Designing a Minibinder Against the Spore Protease YyaC

The site on the Paenibacillus spore protease YyaC poses a problem of mixed chemistry. Nonpolar side chains lie among exposed backbone groups and charged residues, so a binder has to cover greasy surface while supplying partners for the polar atoms it buries. Every structure and binding effect described here was inferred by computation, and none was measured.

The target sequence was: MVRKRMNEEELLEFLTEVAGRHPRRDEMLFVCIGTDCSTGDAFGPLIGSLLKEQGWLHVIGTMKQPCDANRLAALEEEILPGKIVFAIDACLGKPLSVGSYLAAEGPIRPAQAVGAIWPQVGNYSIAGVVNMIGPKPYMTLQTTSLHTVMQMAATVAELIGKAWNVGDK

The starting binder, 73 residues long, was: MTKEEQIKYARENPADFLLPDFYLRVLNADPDSEDSVVPASLLAFYYDQYSEEERKELGRRNLEKAIEAIEKQ

The two are predicted to dock like this:
């Protein structure tokens, strides 16, 4: 599976393929990266909380107990034995990509131009494009529409539930 | 913001401006590729790892690239 920009229907197709490869829910570990202190960065923790409500056993990162980038760095090598890890993060992207998702096999990979080692987590990953990149990207992320982030988070959690037939709804 | 306003901002606020390699990558990337996005966790790590003084120095070193990225929008 190759990384590409996906709408909701395409994301469900991707998730359904992953579920076909890994049908046992207890093998899955969702790592939902973000904080509860910023609207755009709440995308991951909101999804994590919704997955817990669905009954998923192995979820790291919720609104009650977020997994920010620093916590993830501390846990990278120690938290993942024997699980299929699905990493979830928000991102900023091109204007036309706002409201879409980038998903693929493998981790979300940072640009080499940062100059620092950033932990890469996930056998599979989703990055939700919550806003466009601009001159103040950190502030843009922090002030992103909460309604947009909540709608996108609810969509991802719903699609994960559908892909693994949670609740057979 | 206009391009002129963005350039003025970049000159005046080097600590706030994302490294220009991200802008050049995103501007020129295929929308379907991972290069078309900047992960939120990377932004958080950047702000947590580098002090304000370090971010200012990085911004100053990359100012010409930042202006080029804005002009190519």
């Amino acid at each position: 599976m190759v990384r590409k920009r996906m709408n909701e229907e395409e994301l469900l197709e991707f998730l359904t393929e992953v579920a076909g490869r890994h049908p046992r829910r207890d093998e899955m570990l969702f790592v939902c990266i973000g904080t509860d202190c910023s609207t755009g960065d709440a995308f991951g923790p909101l999804i994590g909380s919704l997955l817990k409500e669905q009954g998923w056993l192995h979820v790291i990162g919720t609104m009650k107990q977020p997994c920010d980038a620093n916590r993830l760095a501390a846990l990278e090598e120690e938290i993942l034995p024997g699980k299929i890890v699905f990493a979830i993060d928000a991102c900023l992207g091109k204007p036309l990509s706002v409201g879409s998702y980038l998903a693929a096999e493998g981790p979300i990979r940072p640009a080499q131009a940062v100059g620092a080692i950033w932990p890469q987590v996930g056998n599979y990953s989703i990055a939700g494009v919550v806003n466009m990149i601009g001159p103040k990207p950190y502030m843009t992320l922090q002030t992103t529409s909460l309604h947009t982030v909540m709608q996108m988070a609810a969509t991802v959690a719903e699609l994960i539930g559908k892909a693994w037939n949670v609740g057979d709804k | 913001m206009t391009k002129e306003e963005q350039i003025k901002y970049a000159r005046e606020n080097p600590a706030d401006f994302l490294l220009p390699d991200f802008y050049l990558r995103v501007l020129n990337a295929d929308p379907d590729s991972e290069d078309s996005v900047v992960p939120a966790s990377l932004l958080a790590f950047y702000y947590d790892q580098y002090s304000e003084e370090e971010r200012k120095e990085l911004g100053r070193r990359n100012l010409e690239k930042a202006i080029e990225a804005i002009e190519k929008q």

The binder met the target mainly through its second helix, its third helix and the loop between them. Binder V38 and A40 formed backbone hydrogen bonds with target L92 and A90, while binder S41 bonded to target D89. Each variant was built on, and compared with, the best design so far, called the template. Below, target residues are labelled as such, and all others belong to the binder.

Swapping in E34D+V37T+V38A left a binder predicted to be weaker, with no reliable placement on the target. In the template, loop residue E34 formed a salt bridge with target R3, V37 lay against target C91 and L102, and V38 against target I133. A shorter acid, a more polar side chain and a smaller one could each have loosened this loop, but their effects could not be separated.

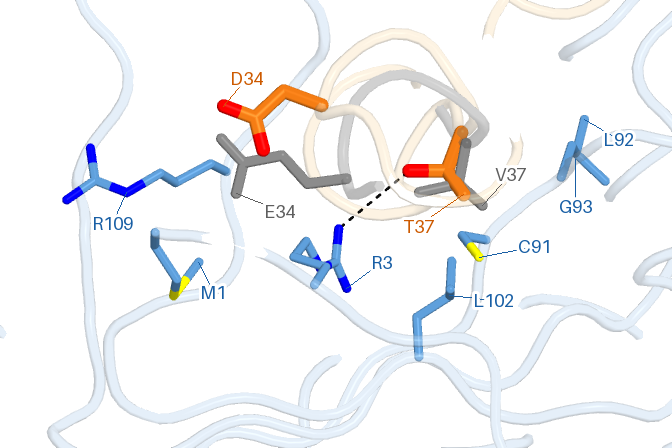
V37T and E34D near target R3, C91, L102 and R109, with old side chains gray, new ones orange and target residues blue. Dashes in these pictures mark polar contacts in a single prediction; the text follows the consensus of the predictions, so the two can differ.

Applied to the third helix, L43R+F45E+Y47S was predicted to be highly detrimental, and again the binder could not be placed with confidence. L43 had rested against target L92 and P137, F45 against target I117 and W118, and Y47 against target Y138. Putting charges and a small hydroxyl on these largely nonpolar partners probably cost much of the helix's hydrophobic contact.

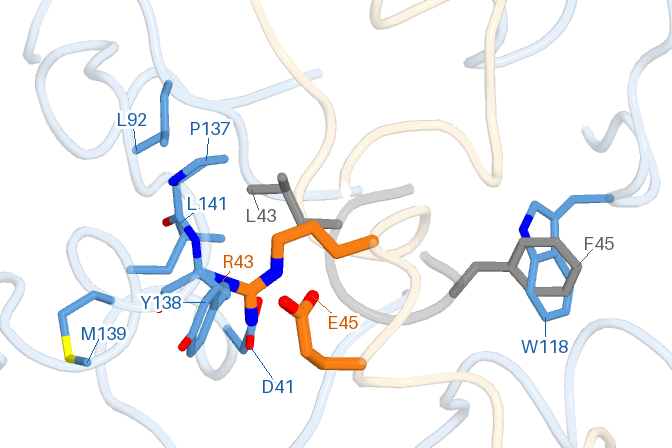
L43R and F45E near target L92, W118, P137 and L141.

With L19D+F22L+Y47H, predicted binding came out stronger, and this variant became the template. In the second helix, D19 only grazed target V114, as the leucine had, and L22 brushed target A111, where the phenylalanine had no stable contact. H47 kept a ring against target Y138. The clearer gains lay elsewhere: D16 contacted target Y138 and hydrogen-bonded to its backbone, and L18 reached target I133. The second helix may have settled differently, though no single swap could be credited.

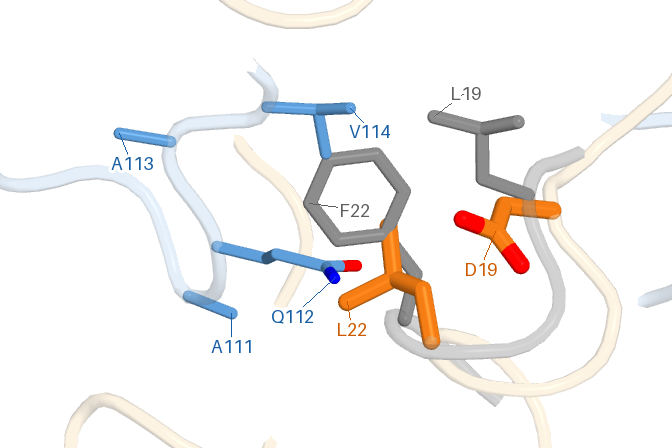
F22L and L19D beside target A111, Q112, A113 and V114.

As for L18P+P39F+S41R, the binder was expected to bind worse. P18 lost the leucine's contacts with target I133 and P137, and loop residue F39 added target A127 to the proline's partners. R41 reached target I33, L72 and the backbone of target P119, but gave up the serine's hydrogen bonds to target D89. The new contacts apparently did not make up for those lost, and proline may also have distorted the second helix.

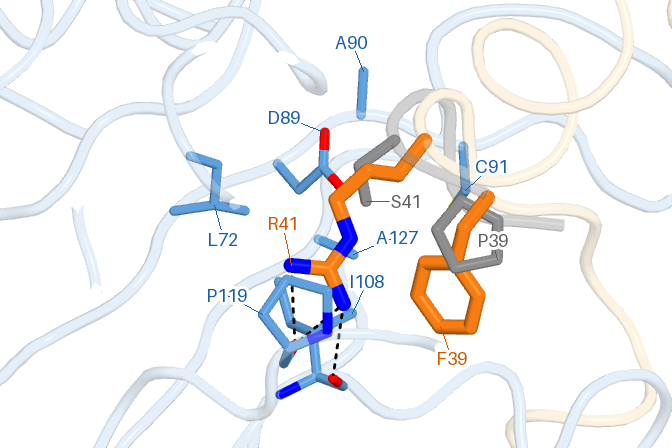
S41R and P39F among target L72, D89, I108, P119 and A127.

Following P20F+Q49K+R61E, the modelled complex showed improved binding, and all three swaps were carried forward. F20, in the second helix, lay against target P135, whereas the proline had no lasting contact. K49 only skimmed target A116, like the glutamine, and position 61 in the fourth helix stayed off the target. D19 gained target P137, while Q6 lost target P135 and D16 lost target Y138. An aromatic ring against a proline is a favorable pairing and a plausible explanation, but P20F was not tested alone.

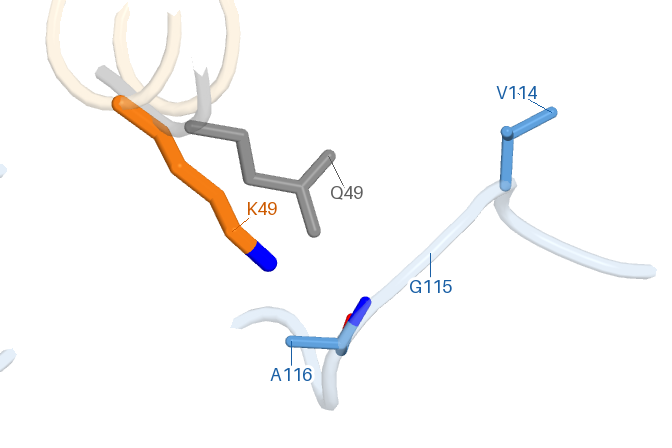
Q49K beside target V114, G115 and A116.

The D19Y variant's predicted grip was looser than the template's. By now D19 touched target P137 and hydrogen-bonded to the backbone of target Y138. Tyrosine lay against both residues but lost the bond. This single swap suggested that a short hydrogen-bond acceptor was worth more here than added aromatic surface.

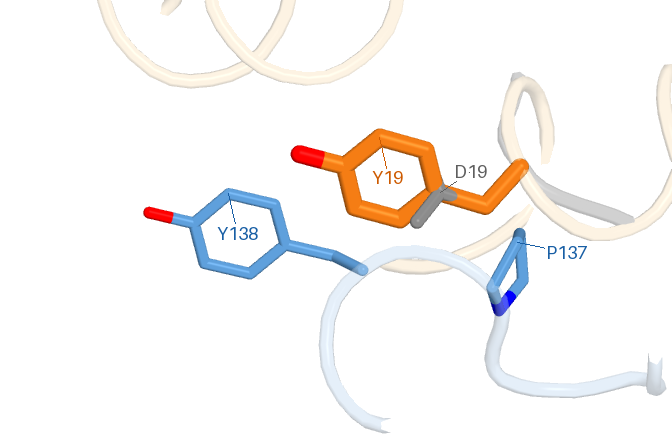
D19Y beside target P137 and Y138.

Swapping in E34L+D35E+A40F gave a weaker binder in the prediction. In the loop, L34 touched target R3 and I108 but could not keep the salt bridge to the arginine, and E35 lost the aspartate's hydrogen bond to the backbone of target A111. F40, at the start of the third helix, kept its backbone bond to target A90 and spread onto target G40, D41, L92 and V130. Either the lost polar interactions or crowding by the ring could have outweighed the extra contact.

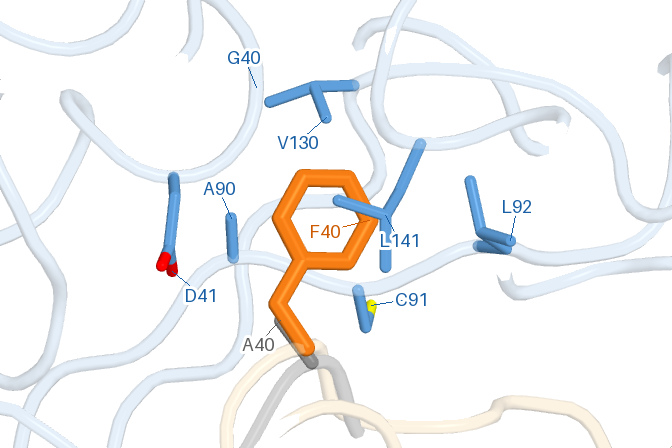
A40F among target D41, A90, L92, V130 and L141.

Applied to the third helix, Y46E was predicted to harm binding. The tyrosine had only grazed target V114, and the glutamate just as lightly brushed target A116 and I117. Such faint contacts did not explain the result, although a charge may be poorly suited to this nonpolar stretch.

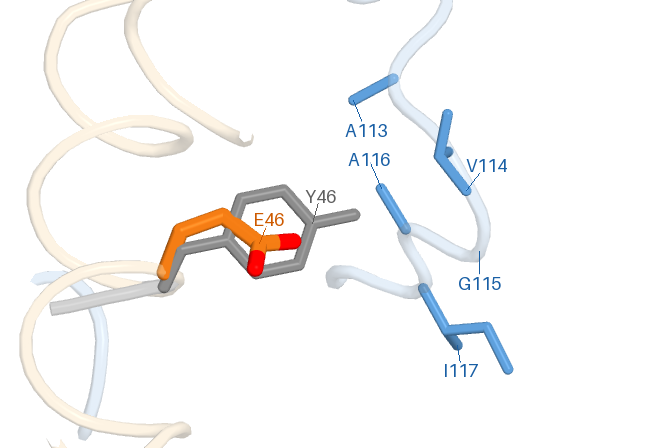
Y46E beside target V114, A116 and I117.

With A44P, computed binding came out weaker than for the template. The alanine had sat at the fringe of target D41, A69 and Y138, and proline made firmer contact with target A69. Proline lacks the amide hydrogen used in helical hydrogen bonds, so strain in the third helix was a likelier cause than any lost contact.

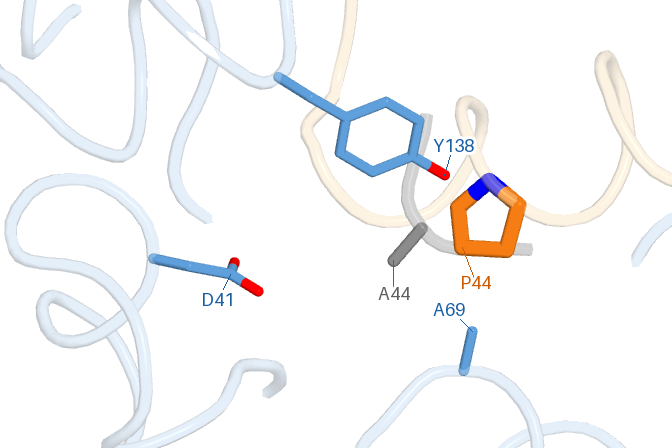
A44P near target D41, A69 and Y138.

As for L22Y+V37L+Y46T, the binder was predicted to bind far worse. Y22 pressed against target P110 and A111, where the leucine had only skimmed target I133. L37 kept the valine's partners, target C91 and L102, and T46 lost the faint contact with target V114. Meanwhile D19 left target P137, and both F20 and Y23 left target P135. The larger residue at 22 may have displaced the second helix, although the other swaps could have contributed.

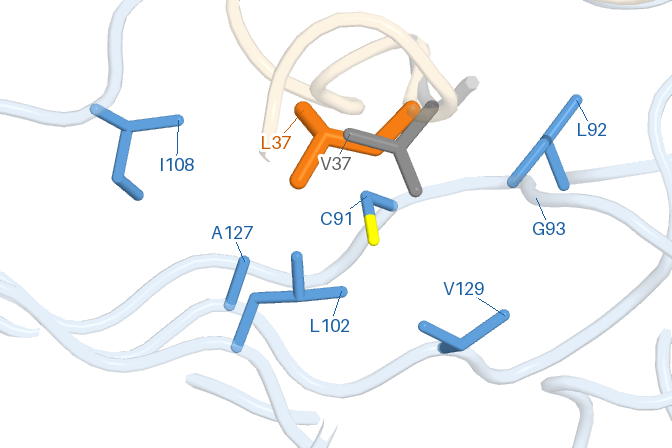
V37L near target C91, L92, L102 and I108.

Following F20W, the complex showed impaired binding in the model. Phenylalanine had sat firmly against target P135, but tryptophan hardly reached it. The larger indole apparently could not take up the same position, so aromatic character alone was not enough.

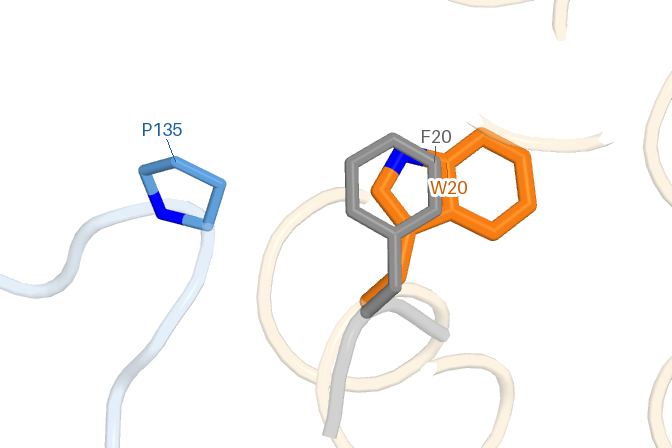
F20W beside target P135.

The L18F variant's predicted grip was far tighter, and it became the template. Leucine had been lying against target V114, whereas phenylalanine met target Y138. Nearby, D16 gained target K136 and M139, and F17 gained target P135, although D32 lost its salt bridge with target R5 and F45 lost target P119. Since this swap was made alone, the gain belonged to it, probably because pairing the two rings seated the second helix more closely against the target.

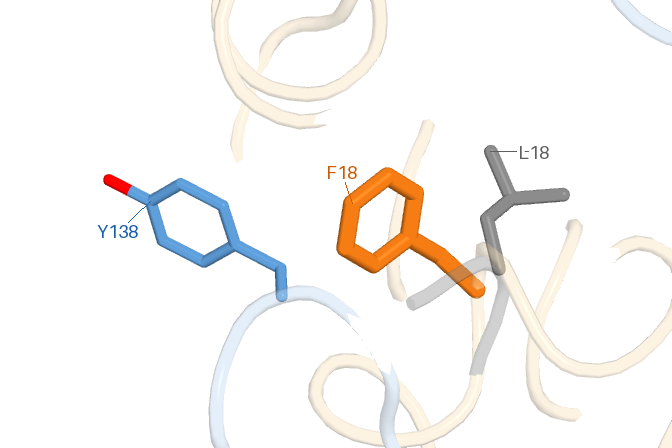
L18F beside target Y138, with the old binder laid onto the new pose.

Swapping in Y9G+F18V+L43F produced a binder predicted to be far weaker. G9, in the first helix, lost the tyrosine's contact with target K136, and V18 no longer reached target Y138. F43 kept the leucine's partners, target L92, P137 and L141. D19 lost its hydrogen bond to target Y138, and new salt bridges from D16 to target K136 and from D32 to target R5 did not rescue the variant. The result was consistent with a need for the ring at 18, without isolating it.

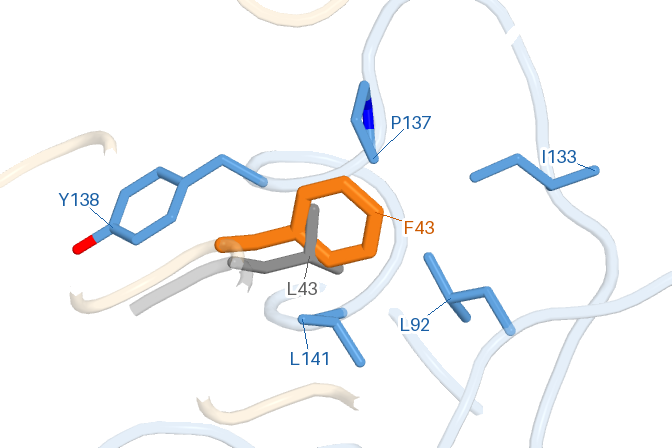
L43F among target L92, I133, P137, Y138 and L141.

Applied to this template, E34Y+V37W+S41L was predicted to be severely detrimental, and no dependable binding arrangement emerged. E34 had formed a salt bridge with target R109, V37 had fitted against target C91 and L102, and S41 had hydrogen-bonded to target D89. Tyrosine carries no charge, tryptophan needs far more room, and a leucine side chain cannot hydrogen-bond, so any of the three could have contributed.

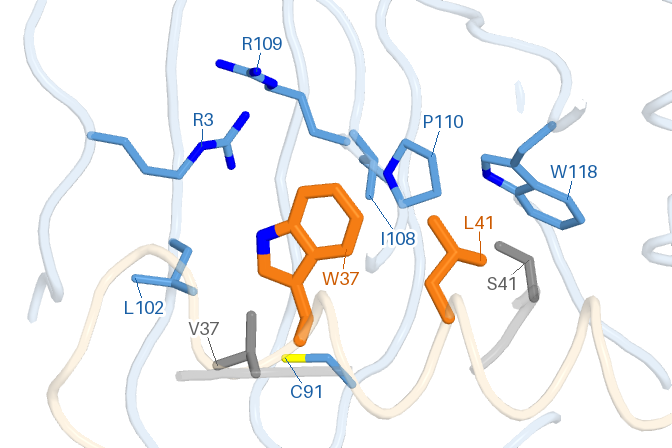
V37W and S41L near target C91, L102, I108 and W118, with the variant laid onto the earlier design's pose.

With L27Y+L42M+D48V, predicted binding came out much weaker. Y27, in the second helix, made a backbone hydrogen bond to target K94, which the leucine had only brushed. In the third helix, M42 kept target P110 and W118 but lost target A111 and V114, and V48 gave up the aspartate's hydrogen bond to target N70. D16 also left target K136 and M139, and F17 left target P135. These losses together probably outweighed the gains.

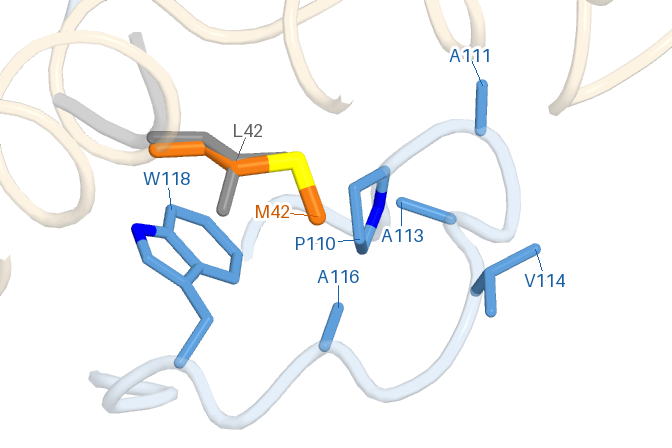
L42M among target P110, A111, V114 and W118.

The best design overall was therefore the L18F variant, which carried L18F+L19D+P20F+F22L+Y47H+Q49K+R61E relative to the start. It was predicted to bind far better than the starting binder, with a confidently modelled interface.

Its sequence was: MTKEEQIKYARENPADFFDFDLYLRVLNADPDSEDSVVPASLLAFYHDKYSEEERKELGRENLEKAIEAIEKQ

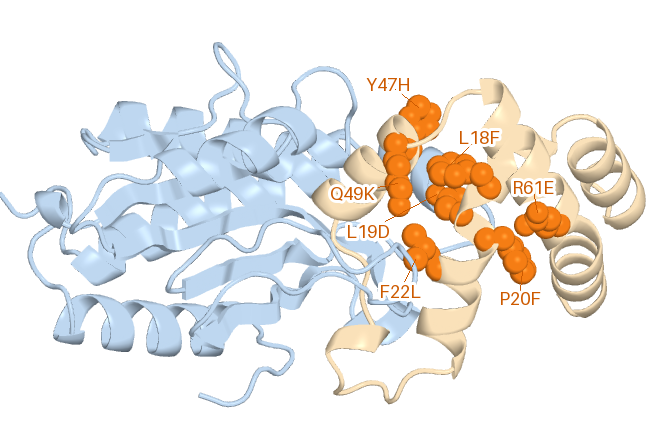
The final complex, with the target pale blue, the binder pale orange and side chains that differ from the start as orange spheres.

The predictions favored a second helix fitted closely to the target's stretch from P135 to M139. Single swaps supported phenylalanine over leucine at 18, against target Y138, aspartate over tyrosine at 19, bonding to that residue's backbone, and phenylalanine over tryptophan at 20, against target P135. They also argued against proline at 44 and glutamate at 46.

Evidence for the loop and the rest of the third helix came from combined swaps and was less certain. There the predictions favored keeping glutamate at 34 near a target arginine, valines at 37 and 38, alanine at 40, serine at 41 for target D89, and aspartate at 48 for target N70. Hydrophobic side chains at 42, 43 and 45 covered target W118, L92 and their neighbors. The changes to avoid were charges on those nonpolar patches, prolines within the contacting helices, and extra bulk gained at the cost of a hydrogen bond or salt bridge.